# A nanobody against excinuclease ABC subunit C

This site asks a binder to handle two kinds of chemistry side by side. A strand presents greasy side chains, while the neighbouring helices and loop carry several acidic ones. Covering such a surface strips water from charged and polar groups, which then need new partners.

The target is excinuclease ABC subunit C from the Bacteroidota/Chlorobiota group, possibly just one domain of it. The binder is a nanobody with three variable loops, CDR1 to CDR3. Every structure here, and every gain, loss or tie, is computed rather than measured.

Target sequence: MAHSVYILQSEENGRYCVGRSQNPERRVEHHNSTSTGFTARCRPWRLVFQQEFSTKDEAIQAEKLLKGWKSRKMTRYVVEGTIDLEERIGDT

Starting nanobody: QVQLQESGGGLVQAGGSLRLSCAAAGRTSSIFFVGWFRQAPGKEREFVGTMQWRSGFTYYADSVKGRFIISRDNAKNTVYLQMNSLKPEDTAVYYCAARPRRSSTGEGYEYWGQGTQVTVSS

Co-folded model of the target and the binder:
Amino acid sequence: MAHSVYILQSEENGRYCVGRSQNPERRVEHHNSTSTGFTARCRPWRLVFQQEFSTKDEAIQAEKLLKGWKSRKMTRYVVEGTIDLEERIGDT
Amino acid sequence: QVQLQESGGGLVQAGGSLRLSCAAAGRTSSIFFVGWFRQAPGKEREFVGTMQWRSGFTYYADSVKGRFIISRDNAKNTVYLQMNSLKPEDTAVYYCAARPRRSSTGEGYEYWGQGTQVTVSS
Repeated sequence: MAHSVYILQSEENGRYCVGRSQNPERRVEHHNSTSTGFTARCRPWRLVFQQEFSTKDEAIQAEKLLKGWKSRKMTRYVVEGTIDLEERIGDT
Repeated sequence: QVQLQESGGGLVQAGGSLRLSCAAAGRTSSIFFVGWFRQAPGKEREFVGTMQWRSGFTYYADSVKGRFIISRDNAKNTVYLQMNSLKPEDTAVYYCAARPRRSSTGEGYEYWGQGTQVTVSS
């Protein structure tokens, strides 16, 4: 089974949303159809990054790392490809 | 390994368009991203845009968003940078670069082309 970390970017304000899913494309459709909370205020969302991991544990670690930075700059570097997310989880 | 060759650079008037090509050869199945960078004289190399190889997702620097379009010809292992509405500040050497699934150097983008000059005159 594929374990993917994904990153969405709001077309409204440029904010990122980080998540984990077996089907990131379905998750972006859900985010764009929801009427509640933060995700509704930032619609539309666009899928800008996806990375599959071999294990669920790796995907969980990667999601935690991305969210833990609390940094749009660090997230942007992952989206741009300048930071290797898989290598960074190996450092923790 | 992956070899990259840029082409299509040149001189163009402000407001014009130019399409750069990046031909990839070698172990192209290892590519995770193909990105475009540029460097003007006396400035640091800056990110222009990237495409995630398998998914086709694109991401652009704010300075070029809406004007530049990255595309790929799957049959030819070639990535394009369509540059529209060019401005004098877009003048730079443009590089394509490839990032493998895992970086061995820690920088992400490991394979680089030689660069192609783009000059935008007023």

Numbering runs sequentially along each chain, without an antibody scheme. All replacements are in the binder, and each trial is compared with the running best, initially the starting nanobody.

## CDR3, CDR2 and the target's acidic stretch

What happens on changing tyrosine 109 to tryptophan in CDR3? Predicted affinity is lower. The tyrosine hydrogen-bonds to the backbone of target Glu80 and rests on Gly81, whereas tryptophan only grazes them. Other contacts shift both ways, but the missing hydroxyl is a plausible cause.

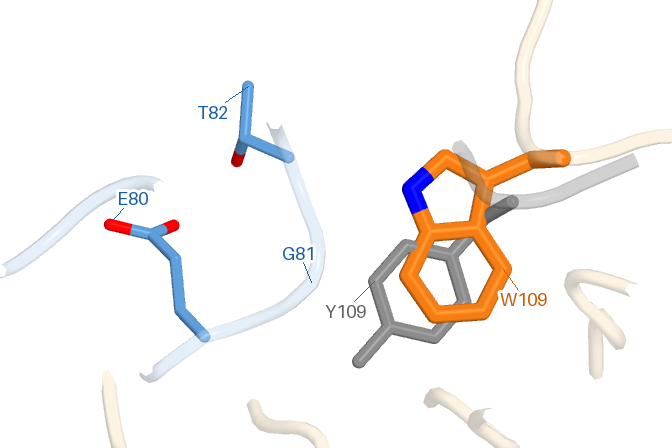
Tyrosine 109 to tryptophan near target Glu80, Gly81 and Thr82, with the old side chain gray, the new one orange and target residues blue. These views use one predicted model apiece and draw its polar contacts as dashes; the text follows the consensus of the predictions, so the two can differ.

How does arginine 102 to lysine, also in CDR3, compare? Predicted affinity is about the same, and the running best stands. Lysine keeps the positive charge but gives up the salt bridge to target Glu86, suggesting that this bridge is dispensable.

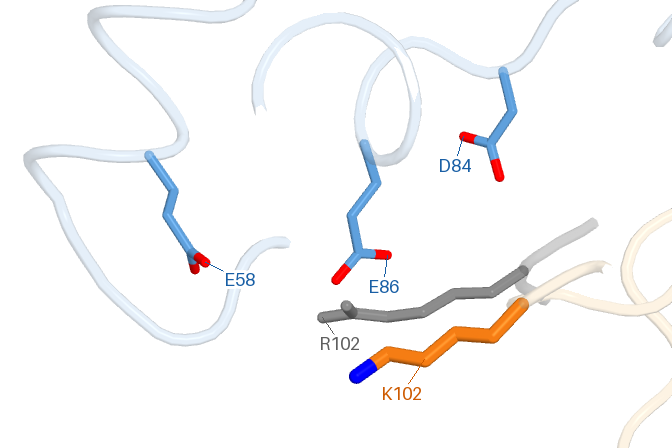
Arginine 102 to lysine, with target Glu58, Asp84 and Glu86.

What about tyrosine 59 to glycine, arginine 99 to glutamate and arginine 102 to asparagine together? Predicted affinity is far lower, and the complex cannot be modelled reliably. In CDR2, Tyr59 had hydrogen-bonded to target Tyr16 and covered Val48, Arg76, Val79 and Glu80. The CDR3 arginines had paired with target Asp84 and Glu86. Losing the ring or reversing a charge could each hurt, but the trial cannot separate them.

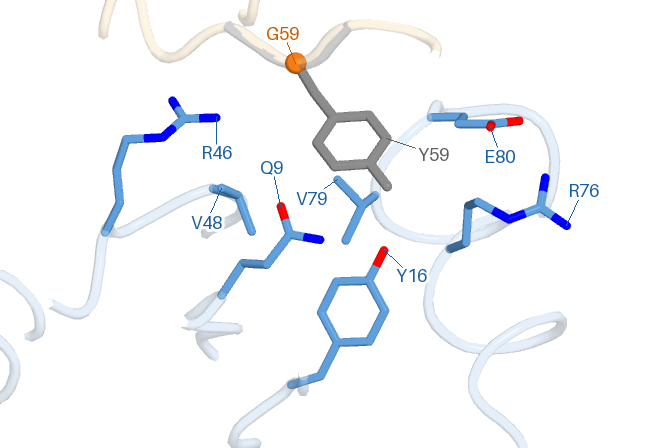
Tyrosine 59 to glycine, laid onto the earlier pose, with target residues including Tyr16, Val48, Val79 and Glu80.

Where does arginine 102 to aspartate lead? It leads to lower predicted affinity. The salt bridge to target Glu86 goes, as do some of binder Phe57's strand contacts. Since lysine loses the same bridge harmlessly, the likelier problem is a negative charge among the target's acids.

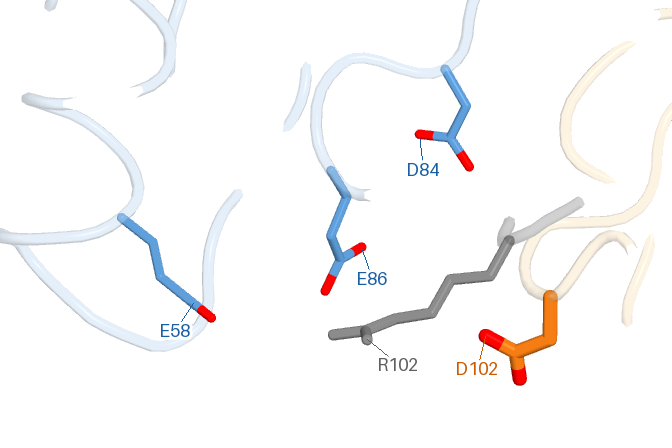
Arginine 102 to aspartate, with target Glu58, Asp84 and Glu86.

How does tyrosine 109 to lysine fare? Predicted affinity is much lower, with no dependable binding arrangement. Positive charge might seem to suit an acidic region, but the tyrosine meets the backbone at target Glu80 and Gly81. A flexible, charged chain probably cannot substitute for a flat ring with a fixed hydroxyl.

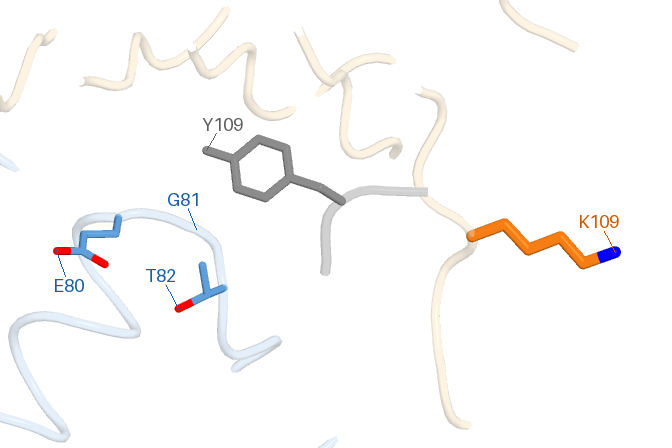
Tyrosine 109 to lysine, laid onto the earlier pose, with target Glu80, Gly81 and Thr82.

What does serine 103 to lysine do in CDR3? It leaves predicted affinity essentially level and is not kept. Serine lies against target Asp84 and bonds to it through its own backbone. Lysine instead forms a salt bridge with target Glu87, and binder Glu107 gains one with target Arg88. Such pairs may barely repay the cost of shedding water.

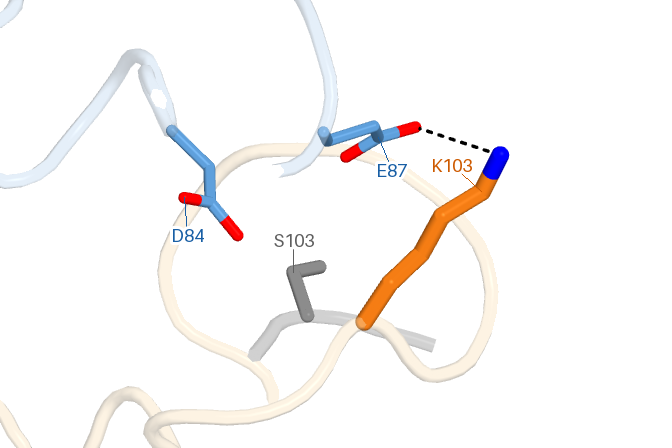
Serine 103 to lysine, with target Asp84 and Glu87.

## CDR1, CDR2 and the target's strand

What is the effect of arginine 54 to histidine in CDR2? Predicted affinity hardly moves, so arginine stays. Its salt bridge to target Glu52 disappears and histidine finds no lasting partner, so that pairing appears to contribute little.

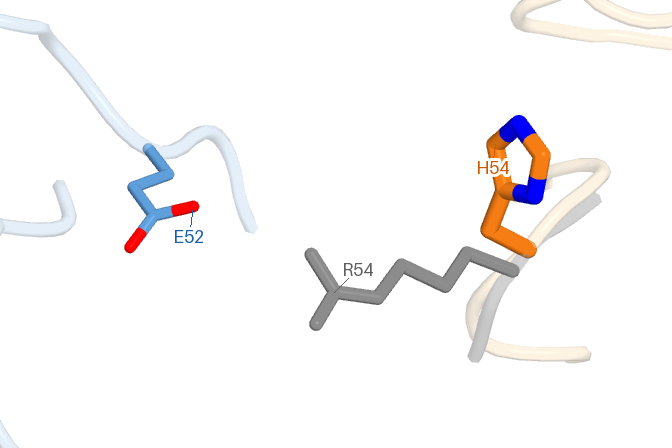
Arginine 54 to histidine, with target Glu52.

What follows from phenylalanine 33 to leucine in CDR1? Lower predicted affinity follows. The ring spans target Phe49, Glu80 and Gly81, while leucine reaches only Gly81. Binder Phe32, Thr50 and Thr58 also lose contacts, so the cost may lie partly in unsettling the surrounding interface.

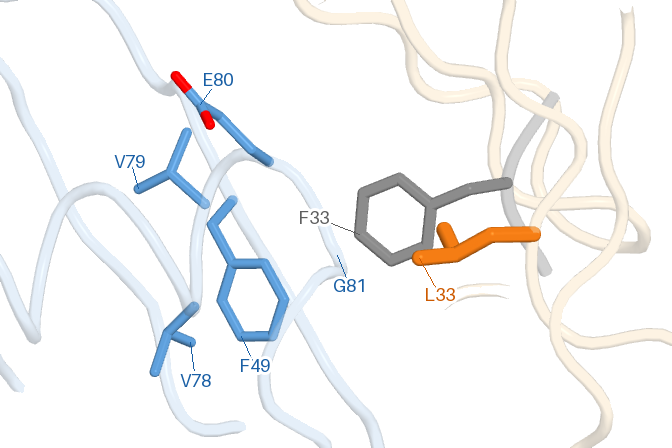
Phenylalanine 33 to leucine, with target residues including Phe49, Glu80 and Gly81.

How is tyrosine 59 to arginine received? Predicted affinity is far lower, and the binder's placement becomes uncertain. Arginine could in principle pair with target Glu80, but the tyrosine also covers target Val48 and Val79 and bonds to Tyr16. That partly greasy patch, with target Arg76 alongside, seems to need an uncharged ring.

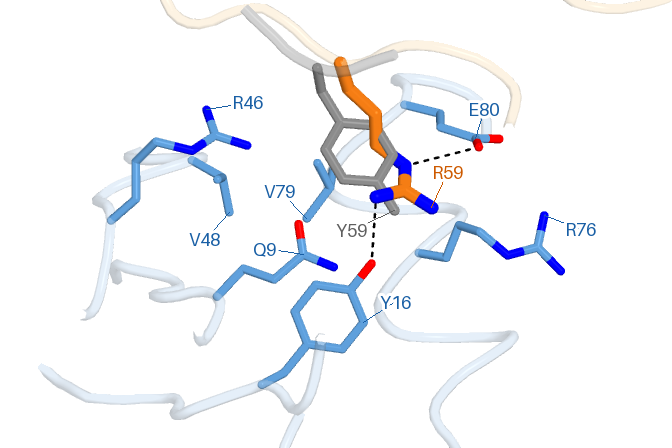
Tyrosine 59 to arginine, with target residues including Tyr16, Val48, Arg76, Val79 and Glu80.

What comes of combining phenylalanine 32 to tyrosine, phenylalanine 33 to leucine and arginine 99 to lysine? The result is much lower predicted affinity, without a trustworthy model of the complex. Both CDR1 rings had leaned on target Phe49, and Arg99 had bonded to the backbone of target Gly81 and Ile83, which lysine is less equipped to do. The leucine is unfavorable alone, but the other replacements' shares are unknown.

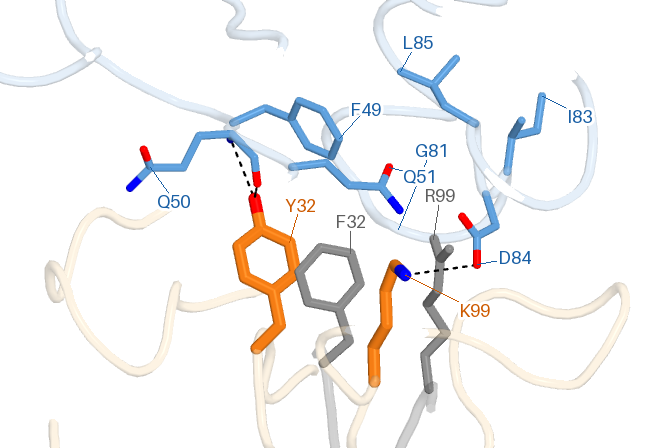
Arginine 99 to lysine and phenylalanine 32 to tyrosine, with target residues including Phe49, Gln51, Gly81, Ile83 and Asp84.

And phenylalanine 32 to methionine with phenylalanine 57 to isoleucine and arginine 102 to proline? Predicted affinity is higher, and this variant becomes the running best. Ile57 covers target Leu47 through Gln50, just as the ring did. Met32 keeps target Gln51 but leaves Phe49, and Pro102 gives up target Glu86. With no contacts added, the gain is hard to explain. Proline might stiffen CDR3, but no single replacement can be credited.

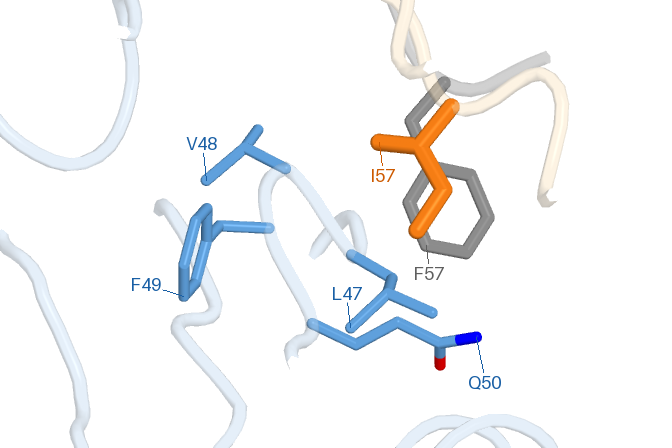
Phenylalanine 57 to isoleucine, with target Leu47, Val48, Phe49 and Gln50.

## The surface around target Gly81

How do threonine 105 to serine, glycine 108 to proline and tyrosine 109 to tryptophan perform together in CDR3? They give far lower predicted affinity. Position 105 holds no stable contact either way, and Pro108 settles against target Thr82, which glycine only brushed. Trp109 keeps target Gly81 but loses the hydrogen bond to Glu80, and binder Met32 leaves target Gln51.

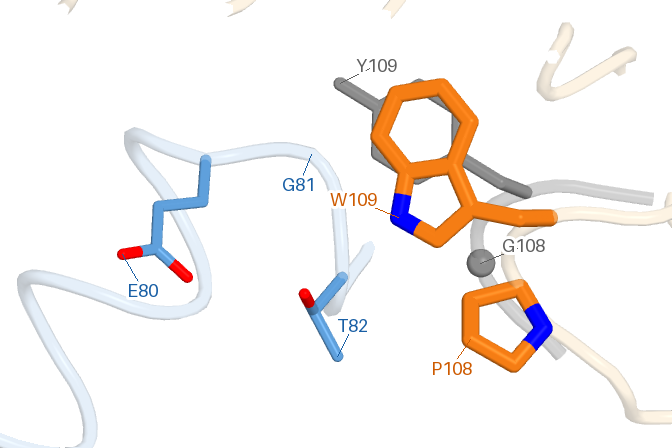
Tyrosine 109 to tryptophan and glycine 108 to proline, with target Glu80, Gly81 and Thr82.

What does tyrosine 109 to tryptophan do alone in this running best? Predicted affinity is again far lower. The same Glu80 bond and Gln51 contact on the target vanish, so tryptophan is enough to produce a loss like the previous trial's. Covering target Gly81 apparently does not suffice.

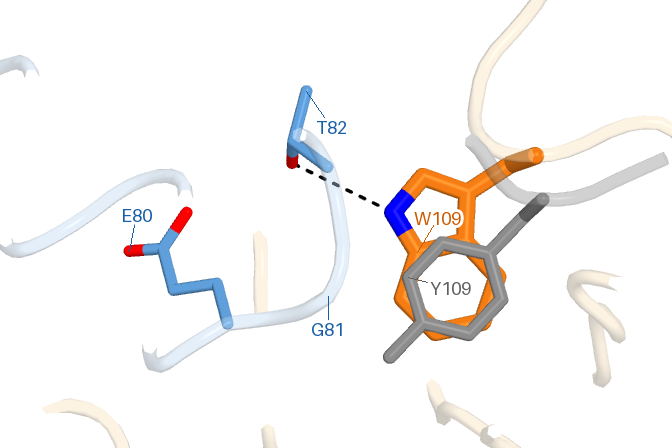
Tyrosine 109 to tryptophan, with target Glu80, Gly81 and Thr82.

What if tyrosine 109 to tryptophan comes with arginine 54 to serine and threonine 105 to serine? Predicted affinity is lower, though less severely. Positions 54 and 105 have no settled contact before or after. Trp109 now hydrogen-bonds to target Thr82, and binder Thr50 bonds to the backbone of target Glu80, which may partly offset the tyrosine's lost bond.

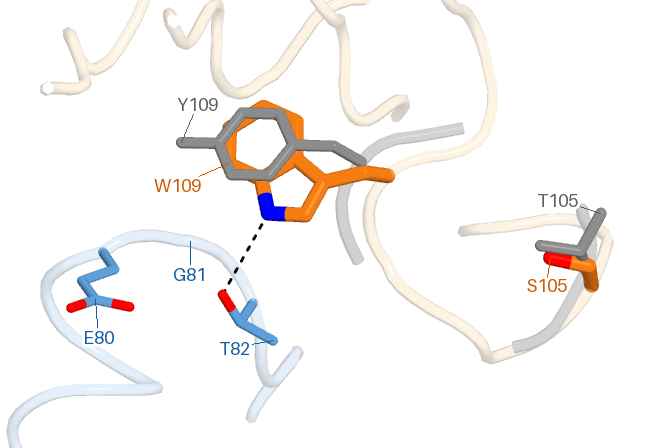
Tyrosine 109 to tryptophan and threonine 105 to serine, with target Glu80, Gly81 and Thr82.

How does threonine 105 to serine behave by itself? Predicted affinity is effectively unchanged, and threonine remains. It has no regular partner, and serine merely skims target Glu87, as expected of a peripheral position.

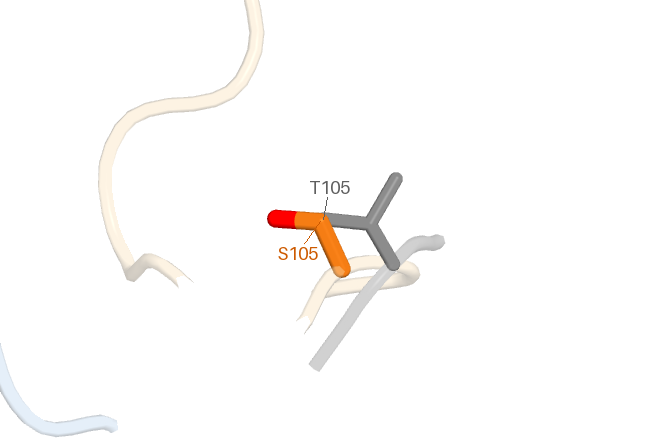
Threonine 105 to serine, with no target residue close enough to draw.

What results from phenylalanine 33 to isoleucine? Predicted affinity stays about level, so the running best holds. Isoleucine only grazes target Phe49 and Gly81, where the ring had lain against both and Glu80. Unlike leucine in the starting design, it costs no contacts elsewhere, but its own contacts do not explain why it is tolerated.

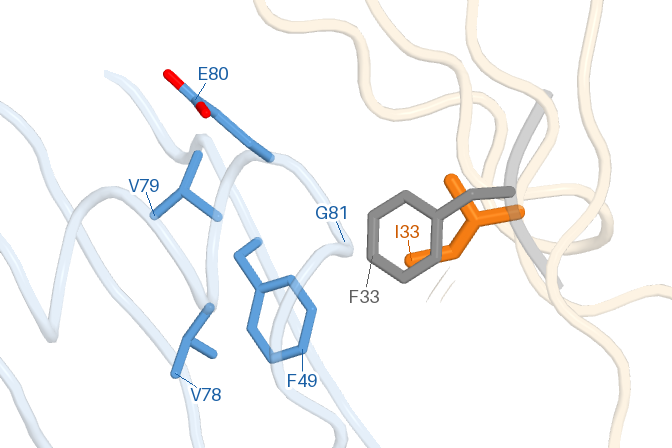
Phenylalanine 33 to isoleucine, with target residues including Phe49, Glu80 and Gly81.

## Backbone and side-chain contacts of CDR3 and CDR2

What does glycine 106 to serine bring to CDR3? It brings higher predicted affinity and joins the running best. Glycine scarcely reached target Glu87, whereas serine's backbone hydrogen-bonds to target Arg88. Binder Arg99 trades its bonds to the backbone of target Gly81 and Ile83 for a salt bridge with Glu87. Binder Arg101 engages target Asp84 and Glu86, while Met32 leaves target Gln51. Being less flexible, serine may favor a loop shape that presents the arginines to the acids.

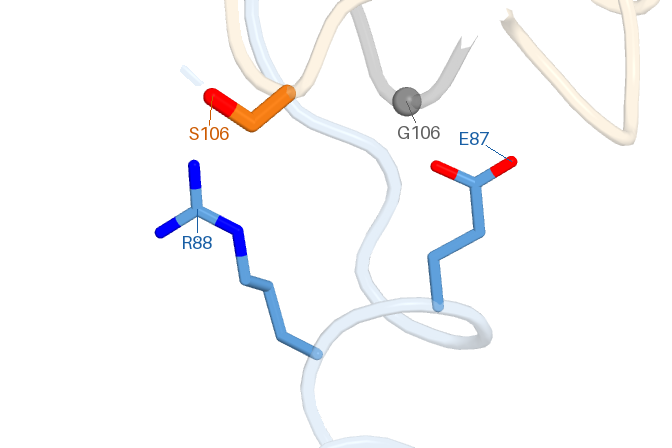
Glycine 106 to serine, with target Glu87 and Arg88.

How does glycine 108 to serine turn out? Predicted affinity is lower. Gly108 makes a backbone-to-backbone hydrogen bond with target Thr82, which serine hardly contacts. The links from binder Ser106 to target Arg88 and binder Arg101 to target Asp84 also break. This close approach may depend on glycine's small size or backbone freedom.

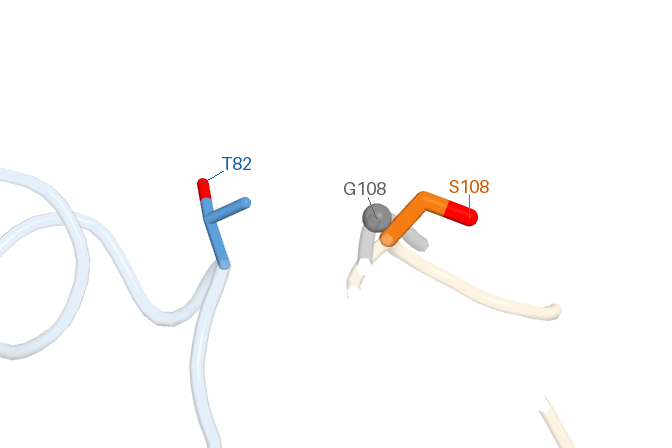
Glycine 108 to serine, with target Thr82.

What happens with serine 55 to threonine, isoleucine 57 to valine and tyrosine 109 to leucine? Predicted affinity is far lower, and no reliable bound structure emerges. Ser55 had touched target Gln50, and Ile57 had lain along the strand. Leucine cannot make the tyrosine's bond to target Glu80, making it a likely culprit, though the CDR2 replacements may contribute.

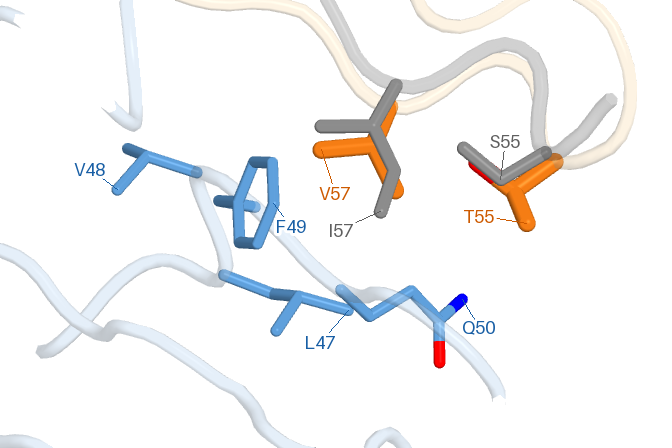
Isoleucine 57 to valine and serine 55 to threonine, with target Leu47, Val48, Phe49 and Gln50.

## The whole interface

The best design overall carries phenylalanine 32 to methionine, phenylalanine 57 to isoleucine, arginine 102 to proline and glycine 106 to serine. Its predicted affinity is far higher than the starting nanobody's, and its interface is modelled with confidence.

Best design: QVQLQESGGGLVQAGGSLRLSCAAAGRTSSIMFVGWFRQAPGKEREFVGTMQWRSGITYYADSVKGRFIISRDNAKNTVYLQMNSLKPEDTAVYYCAARPRPSSTSEGYEYWGQGTQVTVSS

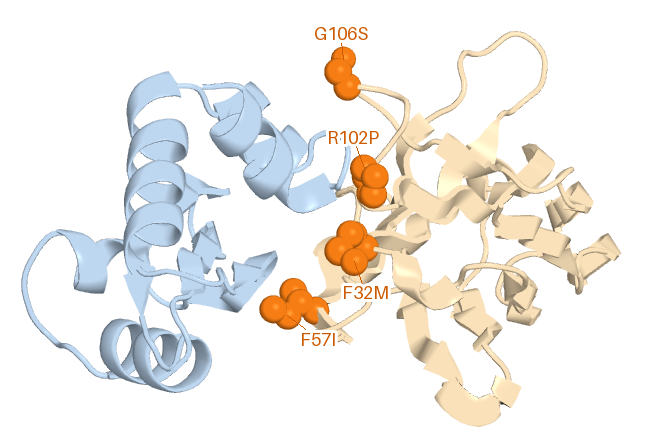
The final complex, with the target pale blue, the binder pale orange and side chains that differ from the start as orange spheres.

What does this target want from a binder? The predictions favor two tyrosines that combine packing with a hydrogen bond. Binder Tyr59 covers target Val48, Val79 and Glu80 while bonding to Tyr16, and binder Tyr109 rests on target Gly81 while bonding to the Glu80 backbone. Every variant that replaces either has lower predicted affinity.

Along the target's strand, they favor hydrophobic cover, with isoleucine at binder position 57 and phenylalanine at 33, where isoleucine is tolerated. In CDR3, they favor Ser106 and Gly108, whose backbones bond to target Arg88 and Thr82, in a loop that brings binder Arg99 and Arg101 to target Asp84, Glu86 and Glu87. Binder positions 54, 103 and 105 appear more forgiving, and 102 need not be positive.

The predictions argue against an acid at binder position 102, leucine at 33, serine at 108, and swapping either tyrosine for a positive charge, however acidic the nearby surface looks.